Tuning a nanobody against Shewanella phosphoglycerate mutase

How does a binder grip a surface where acidic, basic and aromatic side chains lie close together, mostly on loops? Covering a charged group means stripping away some of its water, and the interface has to repay that cost. This is the problem posed by a site on phosphoglycerate mutase from Shewanella, approached here through a ranked series of nanobody variants. The structures and every effect on binding are computed predictions, and none has been measured.

The target sequence is: MSNASASTSHKTSTIFLVRHGEKQTGEDPQLTEQGKNRALALANTLSAIKLDAVYSTQYQRTEQTALPTANSQYLKISYYNPRELAEFASQLQLNSGAKVLVVGHSNTTPKLVNLLGGEPGTEINEKSEFDRLYIVTIFAPSSSEKPAAQVSTTLLKY

The starting nanobody is: QVQLQESGGGLVQAGGSLRLSCTTSGFTSSIEVLSWFRQAPGEEREFVGAIEWVFDSTDYADSVKGRFTISRDNAKNTFYLQMNSLKTEDTAVYYCAALVRPRSGSERYKYYWGQGTQVTVSS

The two are predicted to dock like this:
Amino acid sequence: MSNASASTSHKTSTIFLVRHGEKQTGEDPQLTEQGKNRALALANTLSAIKLDAVYSTQYQRTEQTALPTANSQYLKISYYNPRELAEFASQLQLNSGAKVLVVGHSNTTPKLVNLLGGEPGTEINEKSEFDRLYIVTIFAPSSSEKPAAQVSTTLLKY
Amino acid sequence: QVQLQESGGGLVQAGGSLRLSCTTSGFTSSIEVLSWFRQAPGEEREFVGAIEWVFDSTDYADSVKGRFTISRDNAKNTFYLQMNSLKTEDTAVYYCAALVRPRSGSERYKYYWGQGTQVTVSS
């Protein structure tokens, strides 16, 4: 009769964060063929998960990284402003229970992990690292618990 | 009124150096990318290099890597192209450009272009 056990008091938010794939040279460059293949690999990696949203900045390289995942999940890309990461982090934290992909850049992706209360680890090597997949899990808040104790970070490579 | 104004062009011998400046004014929206392009007579406009405002990262065309450097001075609303070890093949009109985030989040980014400054490298 009831599936009330999936109520908001037990929900976890999961945020998948990646940098854009390998890119060409230019002022707003597109992905290389290797970068396009990486975007397809990302979509496959996340294919067993039902995403609620796919976020990107308004650059060709981030859009093209996000697009195979967005298409395969029947989602439109939602845009965020990389100049306003603190506001975006707050937005993501308030969307309790959601599973989302966020595509960003070598400096904004680890910064957003940190703003969400996660652990970004080392700086991304801008020239060579396109394969980090951050998984930030935010547990439903409790009035007696600290926000930092409610966040888990896992770093994979894909 | 949005404006980009290049300066610093001129005649220089091969192996020499020049520094171009681009002064920006009148922007009410955020500049996301500041870039340099060049166009030789009878050729298409070619990307030279760019600096991304938020990410503070630079990118350069292969033909200029190691010889050209982009920098900026936010207090003067100016960004620069330092050109070293110039070759005759670098002869072109150099344009600065700005990629600007629109006021509405649904609009695509807009490009604004300067008028260009001539660089002539003699052998």

Each mutant is built from the best design so far, called the baseline, and compared with it.

What do E32V and S35D do together in the nanobody's first binding loop, CDR1? The modelled interaction gets much weaker. In the baseline, Glu32 hydrogen-bonds to target Tyr59 and forms a salt bridge with target Arg83, while Ser35 only grazes target Glu27. The mutant cannot be placed reliably. Removing an acid beside an arginine could hurt, as could adding one near a glutamate, but the effects are not separated here.

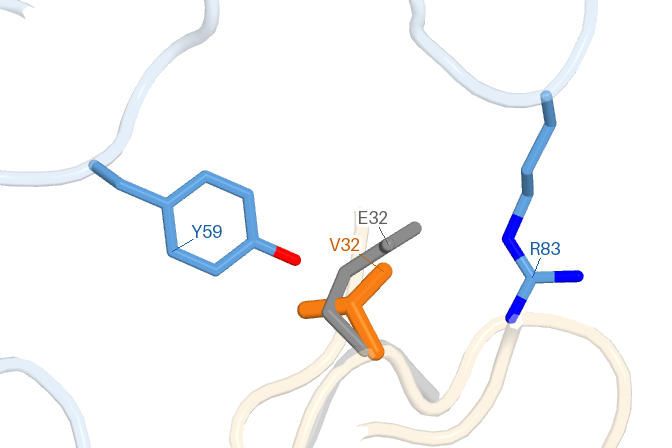
E32V laid onto the earlier pose near target Tyr59 and Arg83, with the old side chain gray, the new one orange and target residues blue. The close-ups each come from a single predicted structure, whose polar contacts are dashed; the description keeps to bonds found in a majority of the models.

How do W53E and F55S fare in CDR2? They weaken the modelled interaction sharply. The binder's Trp53 rests against target Arg83, and its Phe55 nestles among target Tyr59, Pro82, His105, Asn107 and Thr108. With both rings gone, no dependable pose emerges. Lost packing is a plausible cause, though neither edit can be blamed alone.

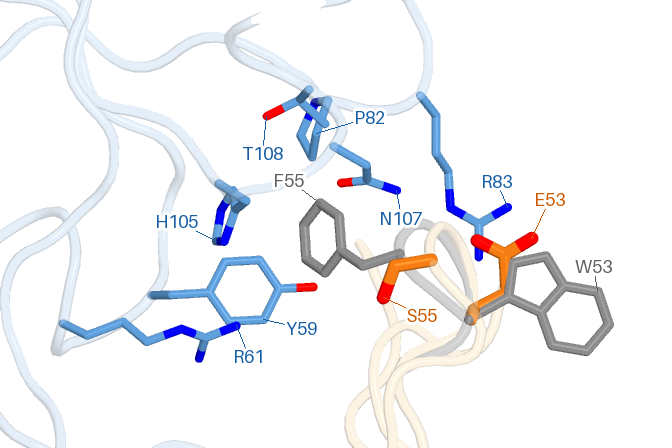
W53E and F55S laid onto the earlier pose, with target Tyr59, Pro82, Arg83 and His105 among the residues drawn.

What about E32Y on its own? Again the modelled interaction is far weaker, and the binding geometry is uncertain. Tyrosine can make hydrogen bonds, but it is bulky and lacks the charge that pairs Glu32 with target Arg83. Either difference could explain the loss.

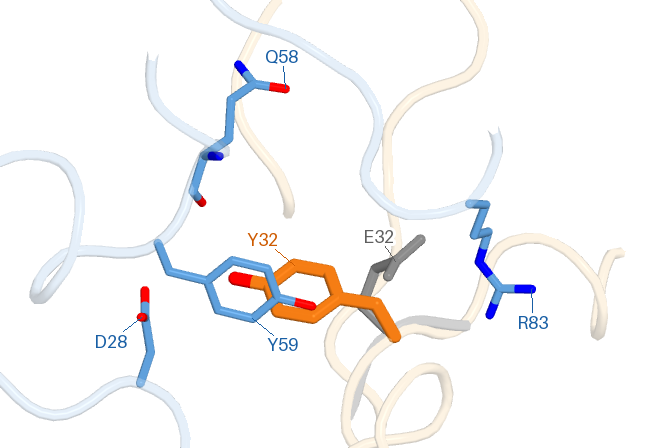
E32Y laid onto the earlier pose near target Asp28, Gln58, Tyr59 and Arg83.

What happens with V54F? A much weaker modelled interaction results. The binder's Val54 fits against target Pro82 and Arg83, whereas the phenylalanine mutant has no trustworthy placement. Both side chains are hydrophobic, so the likely trouble is too little room for the ring.

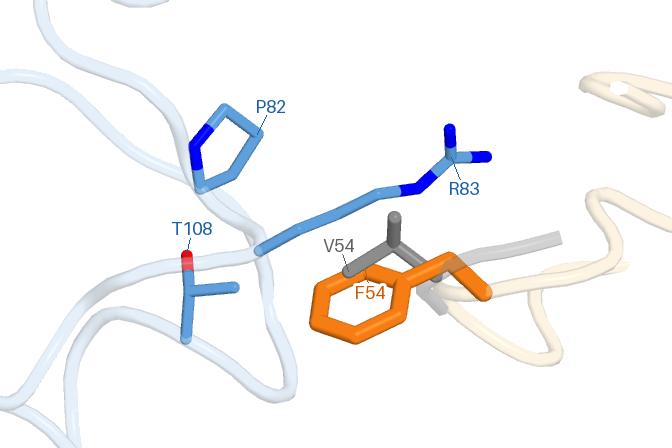
V54F beside target Pro82, Arg83 and Thr108.

How does Y109M play out in CDR3? The modelled interaction gets stronger, and this mutant becomes the baseline. Tyr109 lies against target Gln58, while Met109 reaches both Gln58 and its neighbour Tyr59. A flexible, nonpolar chain may follow this surface better than a rigid ring. Elsewhere, target Arg83 trades packing with binder Ser30 for a backbone hydrogen bond with binder Ser29.

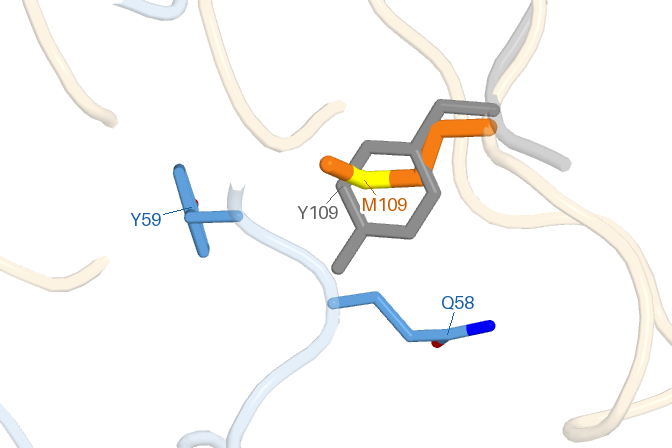
Y109M beside target Gln58 and Tyr59.

What does G105L do in the same loop? It strengthens the modelled interaction and is carried forward. Gly105 offers a backbone hydrogen bond to target Gln58. Leucine keeps that bond and lays its side chain against target Tyr79 and Tyr80, on a strand. The gain probably comes from covering aromatic surface that glycine cannot reach.

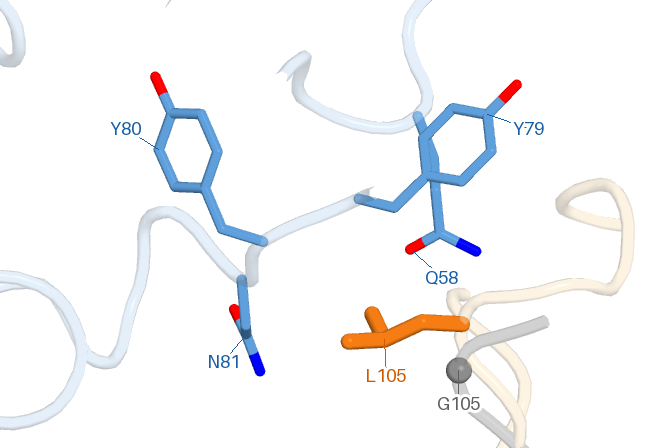
G105L with target Gln58, Tyr79, Tyr80 and Asn81.

What if E32D shortens the acid in CDR1? The modelled interaction stays about the same, so the baseline keeps Glu32. Aspartate preserves the hydrogen bond to target Tyr59 and the salt bridge to target Arg83, and adds packing against that tyrosine. Other contacts shift in both directions. Set beside the valine and tyrosine mutants, this suggests that charge matters more here than exact length.

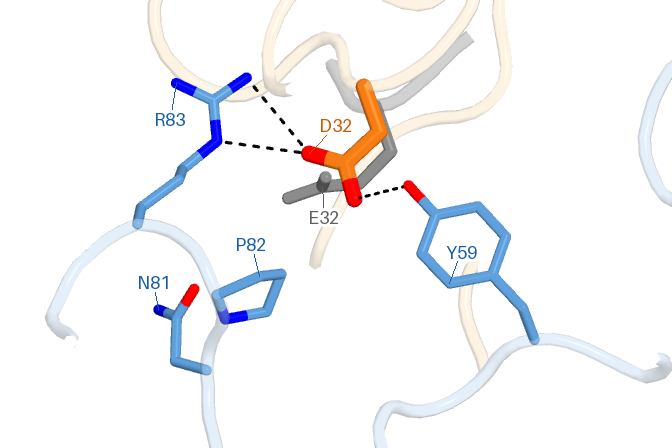
E32D with target Tyr59, Asn81, Pro82 and Arg83.

What comes of S57T in CDR2? There is no appreciable change in the modelled interaction, and the edit is set aside. Serine and threonine both merely brush target Glu126, so the extra methyl group seems to have little to do.

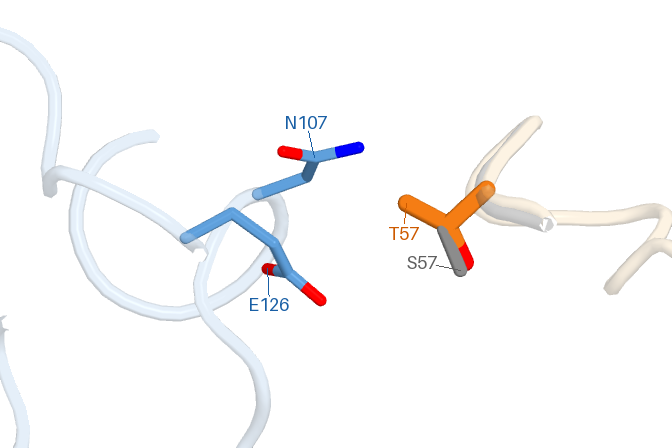
S57T near target Asn107 and Glu126.

And S57E, at the same position? The modelled interaction again holds level, and Ser57 stays. Glutamate reaches further, hydrogen-bonding to target Ser106 and pressing against target Glu126, and binder Phe55 gains a backbone hydrogen bond to target Asn107. But the edit also brings negative charges together, which may cancel the benefit.

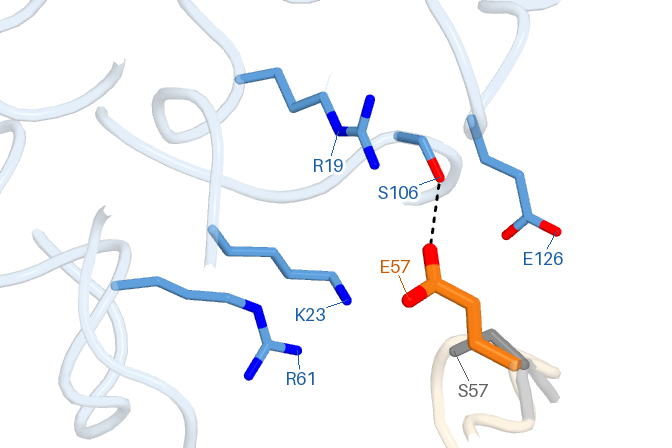
S57E with target Arg19, Lys23, Arg61, Ser106 and Glu126.

What is the effect of S35L? The modelled interaction weakens greatly. The binder's Ser35 hardly contacts target Glu27, and the leucine mutant yields no reliable pose, so the contacts do not explain the result. Perhaps a small residue is needed here to maintain the shape of the nanobody's binding face.

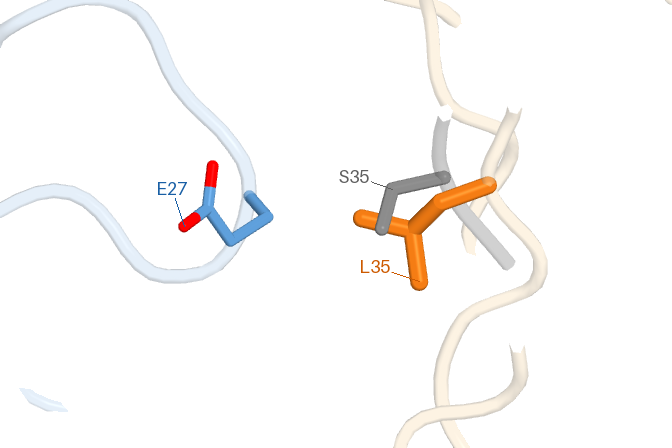
S35L near target Glu27.

How do E52D and F55Q work as a pair? They give a weaker modelled interaction and are not kept. Asp52 retains the salt bridge that Glu52 makes with target Arg61. Gln55 hydrogen-bonds to target His20 but gives up the phenylalanine's broad packing, while binder Val54 shifts from target Arg83 towards Tyr59 and His105. Losing the ring looks the likelier cause, although the shorter acid may contribute.

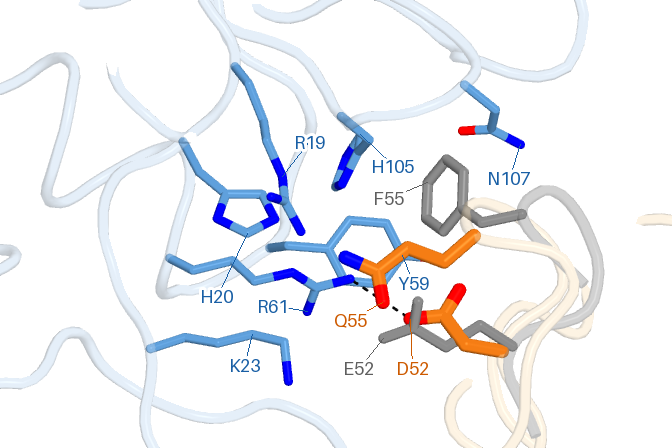
E52D and F55Q with target residues including His20, Tyr59, Arg61 and His105.

What does Y111T do in CDR3? The modelled interaction grows stronger, and Thr111 joins the baseline. Like tyrosine, threonine both hydrogen-bonds to target Glu27 and sits against it. Around that glutamate, binder Leu99 comes into contact as Phe47 and Ala50 withdraw. Binder Phe55 gains a backbone hydrogen bond to target Asn107, and binder Asp59 loses its bond to the backbone of target Gly26. The smaller residue may let the interface settle differently, but no single contact accounts for the gain.

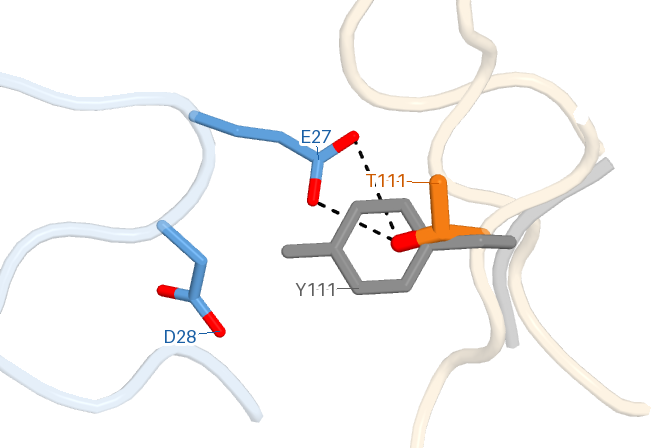
Y111T beside target Glu27 and Asp28.

How does E52L compare? It leaves the modelled interaction weaker, so Glu52 remains. The glutamate forms a salt bridge with Arg61 on a target helix, whereas leucine scarcely reaches it. Binder Phe47 also loses contact with target Thr25, and binder Trp53 with target Arg83. The simplest reading is that the charge pair earns its place.

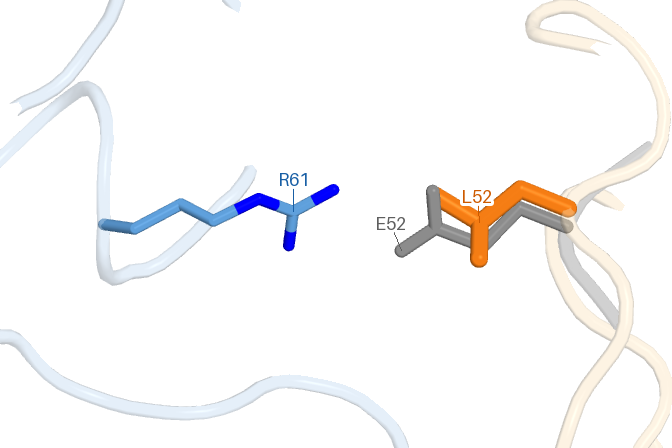
E52L beside target Arg61.

What follows from M109N? The modelled interaction becomes far weaker, and methionine stays. Asparagine still touches target Gln58 and hydrogen-bonds to its backbone, but it no longer covers target Tyr59. Binder Leu105 also loses its backbone bond to Gln58. With tyrosine ranking below methionine too, this position appears to suit a long, flexible, nonpolar chain.

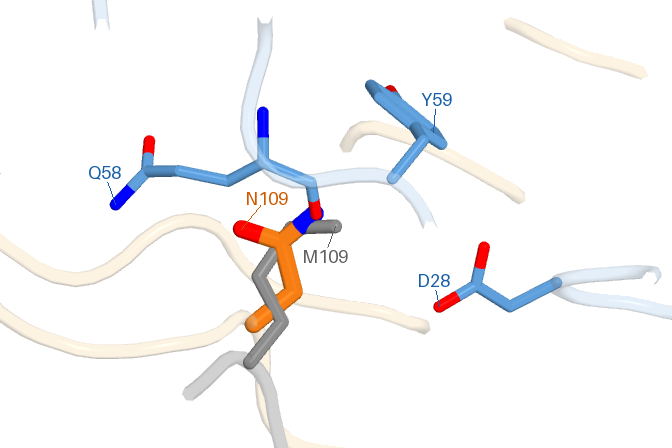
M109N with target Asp28, Gln58 and Tyr59.

What happens when E32D is combined with W53L? The modelled interaction gets stronger, and both edits are kept. In this baseline, Glu32 touches target Arg83 and pairs with its charge, but no longer bonds to target Tyr59. Asp32 holds the salt bridge while hydrogen-bonding to Tyr59 and packing against it. Leu53 only skims Arg83, where tryptophan lay against it. E32D alone was neutral on an earlier baseline and W53L is untested alone, so the credit belongs to the pair.

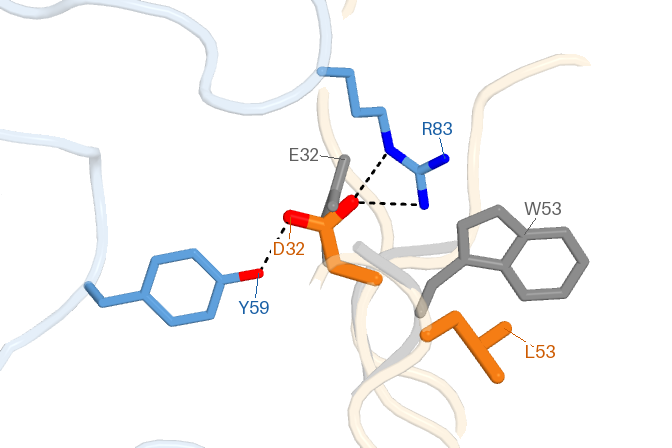
E32D and W53L with target Tyr59 and Arg83.

The best design overall carries E32D, W53L, G105L, Y109M and Y111T. Its modelled interaction is much stronger than that of the start, and its interface is predicted with confidence.

Its sequence is: QVQLQESGGGLVQAGGSLRLSCTTSGFTSSIDVLSWFRQAPGEEREFVGAIELVFDSTDYADSVKGRFTISRDNAKNTFYLQMNSLKTEDTAVYYCAALVRPRSLSERMKTYWGQGTQVTVSS

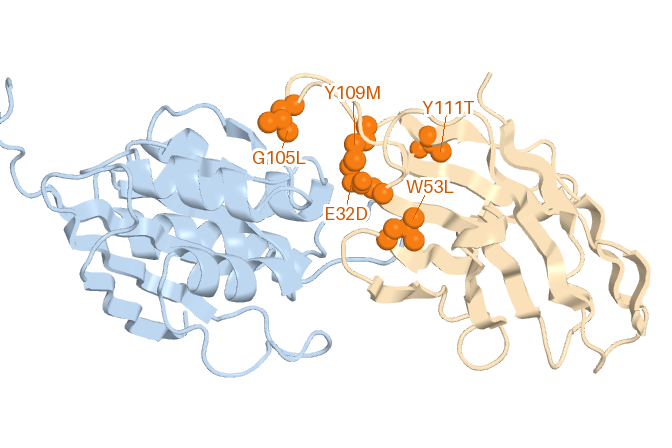
The whole final complex, with the target pale blue, the binder pale orange and side chains that differ from the start as orange spheres.

For this target, the predictions favor acids facing its basic residues: binder Asp32 against Arg83, and binder Glu52 against Arg61. Binder Asp59 likewise pairs with target Lys23, although that position is never varied. Alongside these charges, they favor a compact valine at binder position 54, against target Pro82 and Arg83. They probably also favor phenylalanine at 55, among target Tyr59, Pro82, His105 and Thr108, though that evidence comes from paired edits.

In CDR3, the predictions favor leucine at 105 to cover target Tyr79 and Tyr80, methionine at 109 to span target Gln58 and Tyr59, and a small hydroxyl-bearing threonine at 111 beside target Glu27. Binder position 57 tolerates the changes tried, and 53 need not be aromatic when Asp32 is present. The changes to avoid are removing the acid at 32 or 52, adding bulk at 35 or 54, and trading the nonpolar packing at 109, and probably at 55, for a polar side chain, even one that brings a new hydrogen bond.